The target is a phycobilisome protein from Bacillaceae.

Target sequence: MKLSHPIENVLDEVVEEIYKAYPSLQEDYGETGKIKCREDNQHHLDHLLTAYQVGQTKVFLDYSLWLNNVLTTRGMKGEHLRFNFEKLYDAIQDKLPIEQQVFYQQCLKKAIYELELS

Starting nanobody, numbered sequentially along the chain: QVQLVESGGGSAQPGGSLRLSCAVSGSIPHIASMGWFRQAPGKQRELVARINRSDGSTNYADSVKGRFTISRDNGWNTVYLQSNSLKPEDSAVYYCNVVKNEGGFTSLEDYWGQGTQVTVSS

The predicted pose of the binder on its target:
Amino acid sequence: MKLSHPIENVLDEVVEEIYKAYPSLQEDYGETGKIKCREDNQHHLDHLLTAYQVGQTKVFLDYSLWLNNVLTTRGMKGEHLRFNFEKLYDAIQDKLPIEQQVFYQQCLKKAIYELELS
Amino acid sequence: QVQLVESGGGSAQPGGSLRLSCAVSGSIPHIASMGWFRQAPGKQRELVARINRSDGSTNYADSVKGRFTISRDNGWNTVYLQSNSLKPEDSAVYYCNVVKNEGGFTSLEDYWGQGTQVTVSS
Repeated sequence: MKLSHPIENVLDEVVEEIYKAYPSLQEDYGETGKIKCREDNQHHLDHLLTAYQVGQTKVFLDYSLWLNNVLTTRGMKGEHLRFNFEKLYDAIQDKLPIEQQVFYQQCLKKAIYELELS
Repeated sequence: QVQLVESGGGSAQPGGSLRLSCAVSGSIPHIASMGWFRQAPGKQRELVARINRSDGSTNYADSVKGRFTISRDNGWNTVYLQSNSLKPEDSAVYYCNVVKNEGGFTSLEDYWGQGTQVTVSS
């Protein structure tokens, strides 16, 4: 039986699913790109944890809208952050304590909806 | 090492024009945008203009709209700022900026030039 940290398993899956959906990322960015992608998703999880600890999904929504504005004004497409959150939503499933999973997935669903409207 | 090399700065009279150029020395893969910032003495660095690679869209500071035009070559190796109808308040050090995508949807790296002085006589 392999013992591992639940957050590490979430990060492994989200990075893998992003690179699977966009196969050119490996060719274009290599393993360094996966490391950066993993670091970014750790930041998202840190903000989810903050929102969970204060019990307010708005904390994560505000972060998400701010981040989308920063990225899109610097030339990134808004659909990419939304896609990242969709894969993070999936990667969380059955990997965290149920109360935390439900809260994180609620935060991500709200953020995905608002990013779609923008 | 990659360097951004600005040129085209200098002195101008009010109402005059300058064309700034910034060439990438080396290779920056996966550029997301190119732009120009400026900083006058005692002020914070501010965005002047940016052009986005994904859709070609541009952003300008309100103070330069209609007077300045950002453009780039087809290969994204050089970015230009055509600065028309210059005013004394346009005097500043102008910095080239290139933004690189680092392999995620949320990882960006900034590259900065050393700056070129633009001085508009009062």

Every structure and outcome described here is predicted by computation rather than measured.

G104M enlarges a glycine in the binder's CDR3 that only grazes target C37, D40 and M76. The mutant is disfavored by the calculation, and the starting design remains the current lead. No reliable binding arrangement emerges; the loop may need glycine's small size or flexibility.

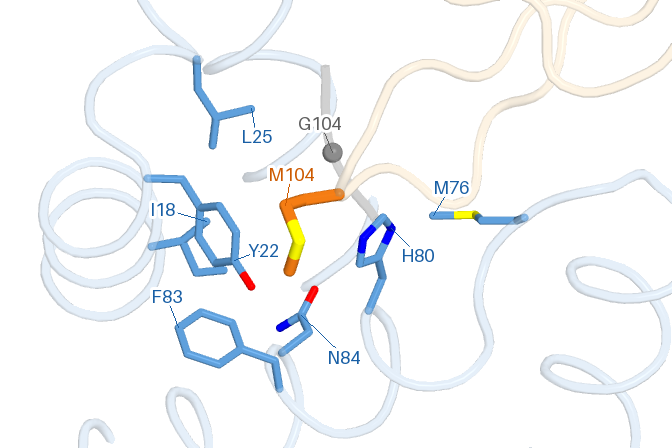
G104M near target Y22, M76 and H80, with the old side chain in gray, the new in orange and target residues in blue. Each close-up shows one of several predicted models, with close polar atoms joined by dashes; the text goes by what most predictions agree on, which may be fewer bonds.

V99E puts an acid in place of a CDR3 valine resting against target R74. The modelled interface deteriorates sharply. Glutamate could in principle pair with arginine, but the binder's placement becomes uncertain, perhaps because partly burying a charge is costly.

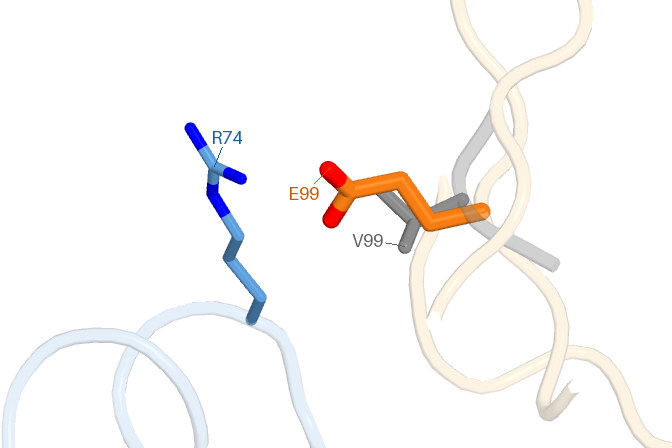
V99E beside target R74.

G104L/T106Y changes the CDR3 glycine and a threonine that hydrogen-bonds to target D40 and touches H44 and L71. The pair is expected to hurt. The complex cannot be modelled reliably, and either larger side chain might crowd the site.

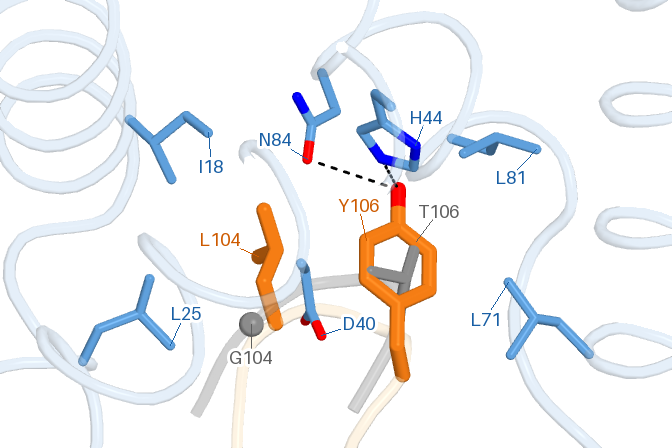
G104L/T106Y with target I18, D40, H44 and L71.

R50Q replaces a CDR2 arginine that contacts target T73 and R74 and hydrogen-bonds to the T73 backbone. The modelled interface is essentially unchanged, and the edit is not kept. Glutamine bonds to the target R74 backbone instead, plausibly an even trade, while binder T106 gains contact with target L81.

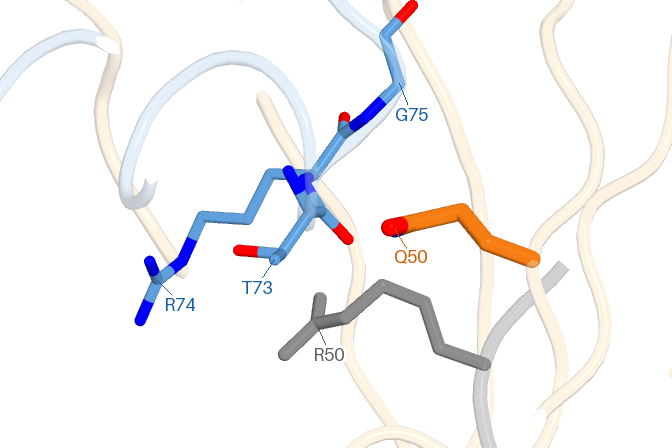
R50Q beside target T73, R74 and G75.

G103V/G104Y replaces both CDR3 glycines, of which G103 hydrogen-bonds through its backbone to target Y19. The calculation disfavors this mutant. It yields no dependable complex, again suggesting limited room or a need for flexibility, although the two effects cannot be separated.

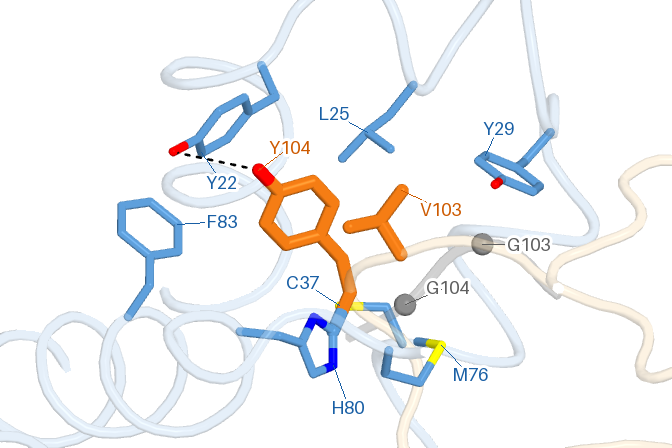
G103V/G104Y among target Y22, Y29, C37 and H80.

S54Y enlarges a CDR2 serine at the fringe of target G75 and K77. The calculation is indifferent, so the current lead stands. Tyrosine lies against target M76 and K77, but these contacts apparently add little.

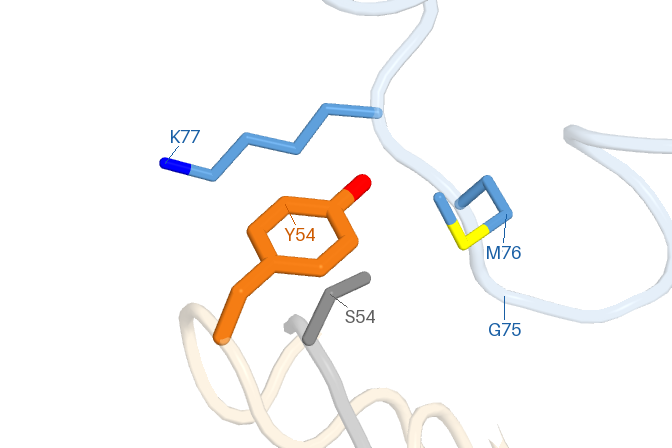
S54Y with target G75, M76 and K77.

T106R/S107N alters neighboring CDR3 residues that both hydrogen-bond to target D40. The modelled interface deteriorates. The binder has no trustworthy placement; arginine may be too long despite its complementary charge, or asparagine may substitute poorly for serine.

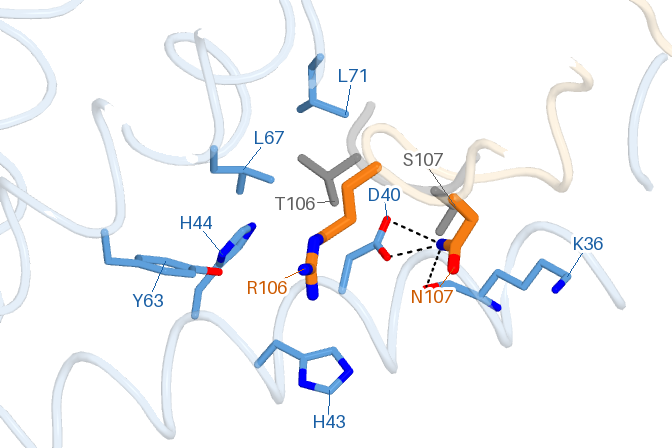
T106R/S107N near target K36, D40, H44 and L71.

E102K reverses the charge of a CDR3 residue that forms a salt bridge with target K36. The edit is expected to make little difference and is set aside. Lysine still touches K36 despite their like charges, suggesting that the bridge contributes little.

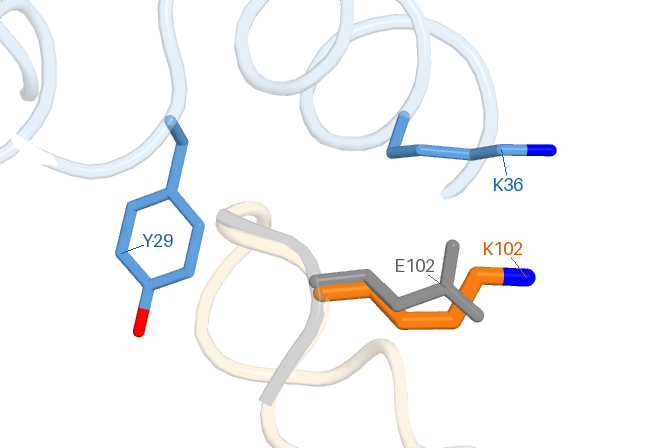
E102K beside target Y29 and K36.

N101I replaces a CDR3 asparagine that hydrogen-bonds to target Y29 and lies against Y29 and M76. The modelled interface improves, and this mutant becomes the current lead. Isoleucine bonds to Y29 through its backbone and still touches M76, which probably prefers a nonpolar neighbor. Binder P29 now meets target D28 and Y29, and binder H30 shifts its hydrogen bond from the D28 backbone to the side chain. The binder's E102 salt bridge and T106 bond to target D40 disappear.

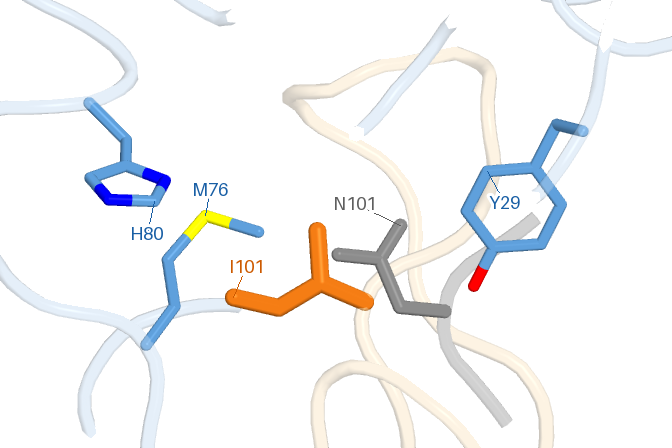
N101I with target Y29, M76 and H80.

N52I changes a CDR2 asparagine lying against target G75. It is favored by the calculation and joins N101I in the current lead. Isoleucine keeps the same contact, perhaps covering the exposed glycine backbone better. Elsewhere, binder T106 gains a hydrogen bond to target H44, which may also contribute.

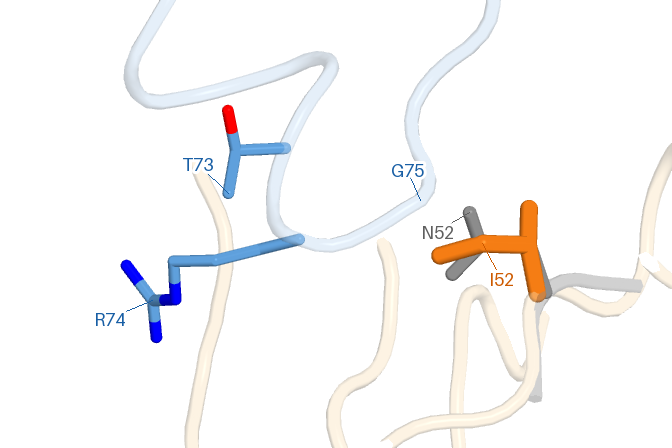
N52I beside target T73, R74 and G75.

T106Q lengthens the CDR3 threonine, which now hydrogen-bonds to target H44 and N84 and touches L81. The edit is expected to hurt considerably. Glutamine retains the L81 and N84 contacts and reaches target D40 and L71, but loses the H44 bond, while binder P29 loses its packing against target D28 and Y29. The longer side chain may shift how the binder sits.

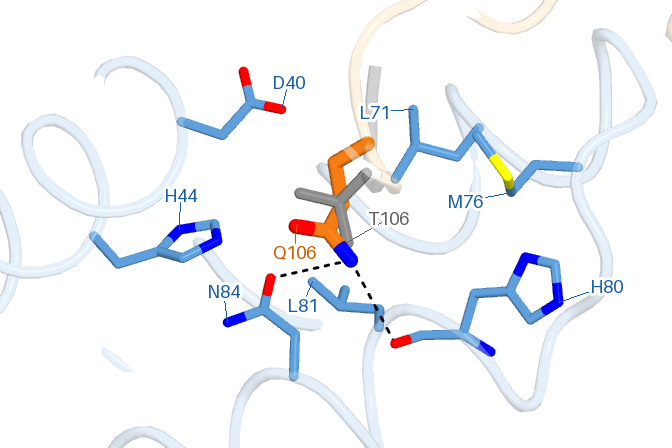
T106Q among target D40, H44, L71, L81 and N84.

K100S shortens a CDR3 lysine that only brushes target Y29. The modelled interface is about as good as before, and lysine stays. Serine makes no persistent target contact, consistent with a peripheral position.

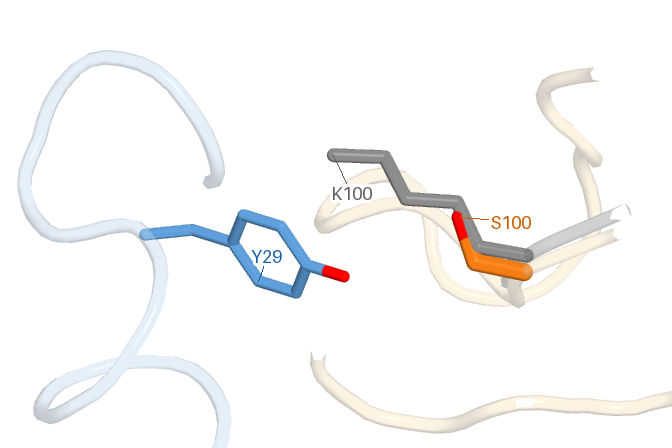
K100S near target Y29.

A32H/G103H replaces a CDR1 alanine touching target G75 and the CDR3 glycine bonded to target Y19. The calculation strongly disfavors the pair. Binder H32 adds a hydrogen bond to the G75 backbone and H103 meets target K36, but the Y19 bond is lost, along with binder P29's packing and H30's bond to target D28. These losses probably outweigh the gains, though neither edit can be singled out.

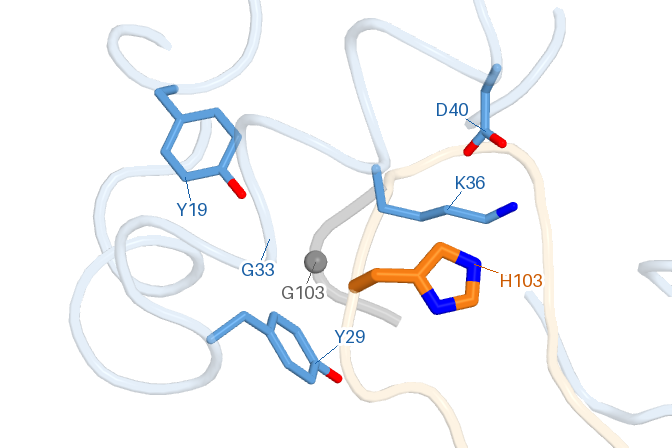
G103H with target Y19, Y29, G33 and K36.

P29I/L108A changes the CDR1 proline against target D28 and Y29 and a CDR3 leucine nestled among target L71, R74 and M76. The modelled interface deteriorates markedly. Both replacements scarcely reach their partners, so lost packing at either site could be responsible.

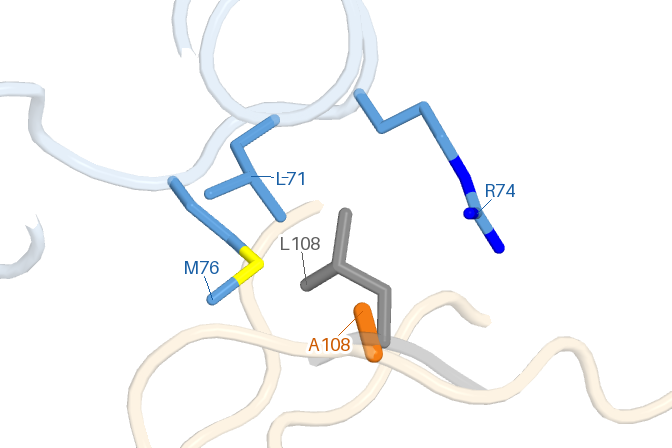
L108A facing target L71, R74 and M76.

R50G/D110M removes the CDR2 arginine contacting target T73 and R74 and a CDR3 aspartate that forms a salt bridge with R74. The mutant is heavily disfavored by the calculation. No reliable complex remains, possibly because support around R74 is withdrawn from both loops at once.

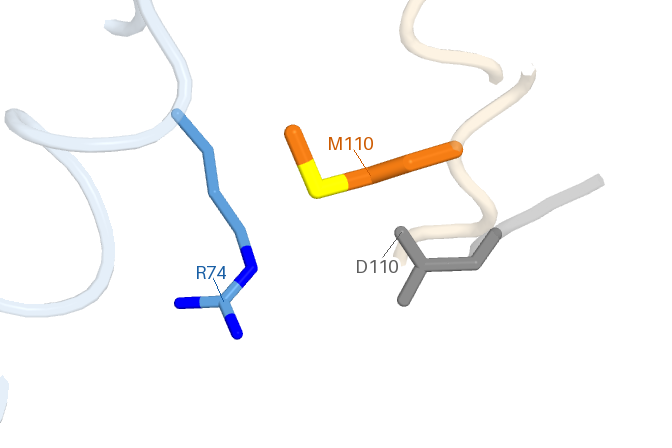
D110M beside target R74.

V99W/S107W places tryptophans in CDR3, where valine now only grazes target R74 and serine hydrogen-bonds to target D40. Together they are expected to hurt greatly. W99 lies against R74 and W107 bonds to D40 through its backbone, but the serine hydroxyl bond and binder D110's salt bridge are gone. The added bulk may displace these polar interactions.

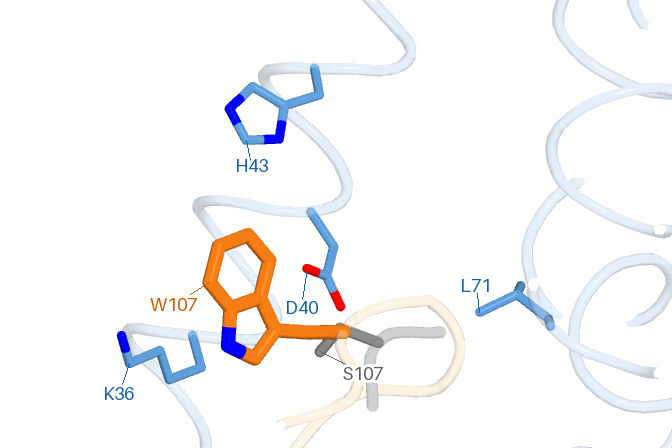
S107W near target K36, D40, H43 and L71.

D110L changes only the CDR3 aspartate paired with target R74. The modelled interface deteriorates. Leucine finds no lasting partner, and binder R50 also loses its packing against R74, supporting the inference that a negative charge is useful here.

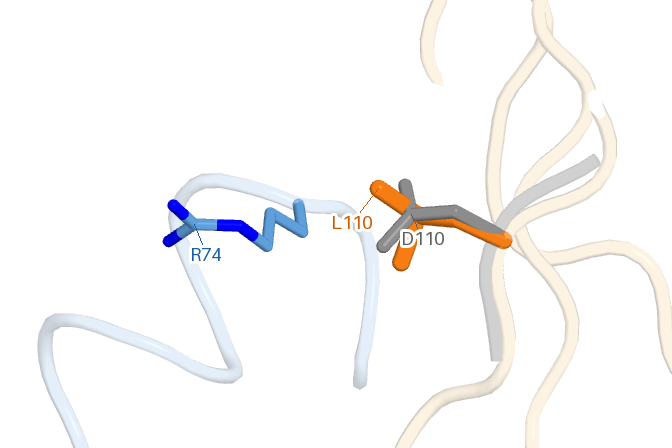
D110L beside target R74.

S54Y/F105L alters the CDR2 serine, now touching target K77, and a CDR3 phenylalanine surrounded by target I18, Y22, L25, H80, F83 and N84. The pair is expected to help, and both edits enter the current lead. Tyrosine contacts target G75 and K77, while leucine keeps I18, Y22, H80 and F83. Binder H30, E102 and T106 gain packing against target S24, K36 and H44, respectively. Leucine may let the loop settle better, but although S54Y alone was neutral in the starting design, neither edit is isolated in this background.

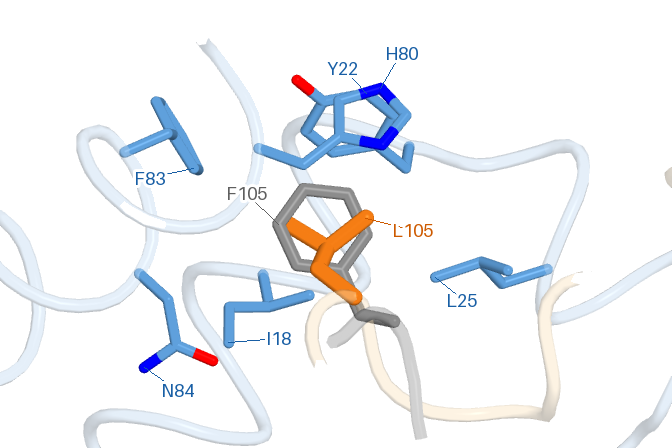
F105L among target I18, Y22, L25, H80, F83 and N84.

The best design overall is N52I/S54Y/N101I/F105L. The calculation strongly favors it over the start and predicts its interface with confidence.

Final sequence: QVQLVESGGGSAQPGGSLRLSCAVSGSIPHIASMGWFRQAPGKQRELVARIIRYDGSTNYADSVKGRFTISRDNGWNTVYLQSNSLKPEDSAVYYCNVVKIEGGLTSLEDYWGQGTQVTVSS

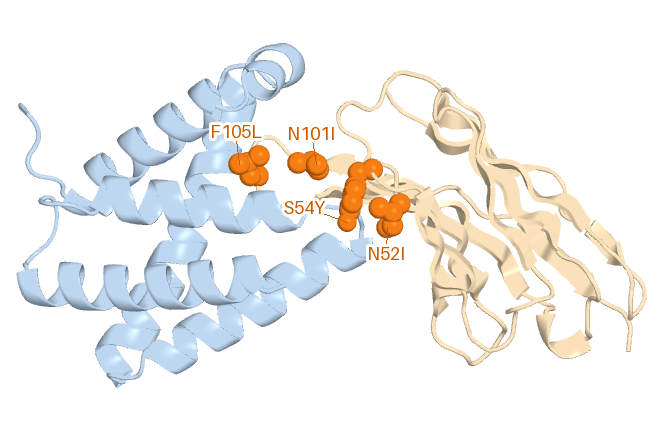
The whole final complex, with the target in pale blue, the binder in pale orange and side chains that differ from the start as orange spheres.

The predictions favor a binder whose CDR3 carries most of the interface, using medium-sized nonpolar side chains: I101 against target M76, L105 among target I18, Y22, H80 and F83, and L108 against target L71, R74 and M76. Short hydroxyl side chains at binder 106 and 107 suit target H44 and D40, respectively, while target R74 is best met by binder D110 and V99. In support, binder P29 and H30 cover target D28 and Y29, and binder I52 and Y54 cover target G75, with Y54 also reaching K77.

Binder positions 50, 100 and 102 tolerate the single edits tried. The predictions argue against enlarging binder G103 and G104, lengthening T106, placing an acid at 99 or removing the one at 110. Paired edits also caution against tryptophans at 99 and 107 and against giving up the packing of P29 and L108.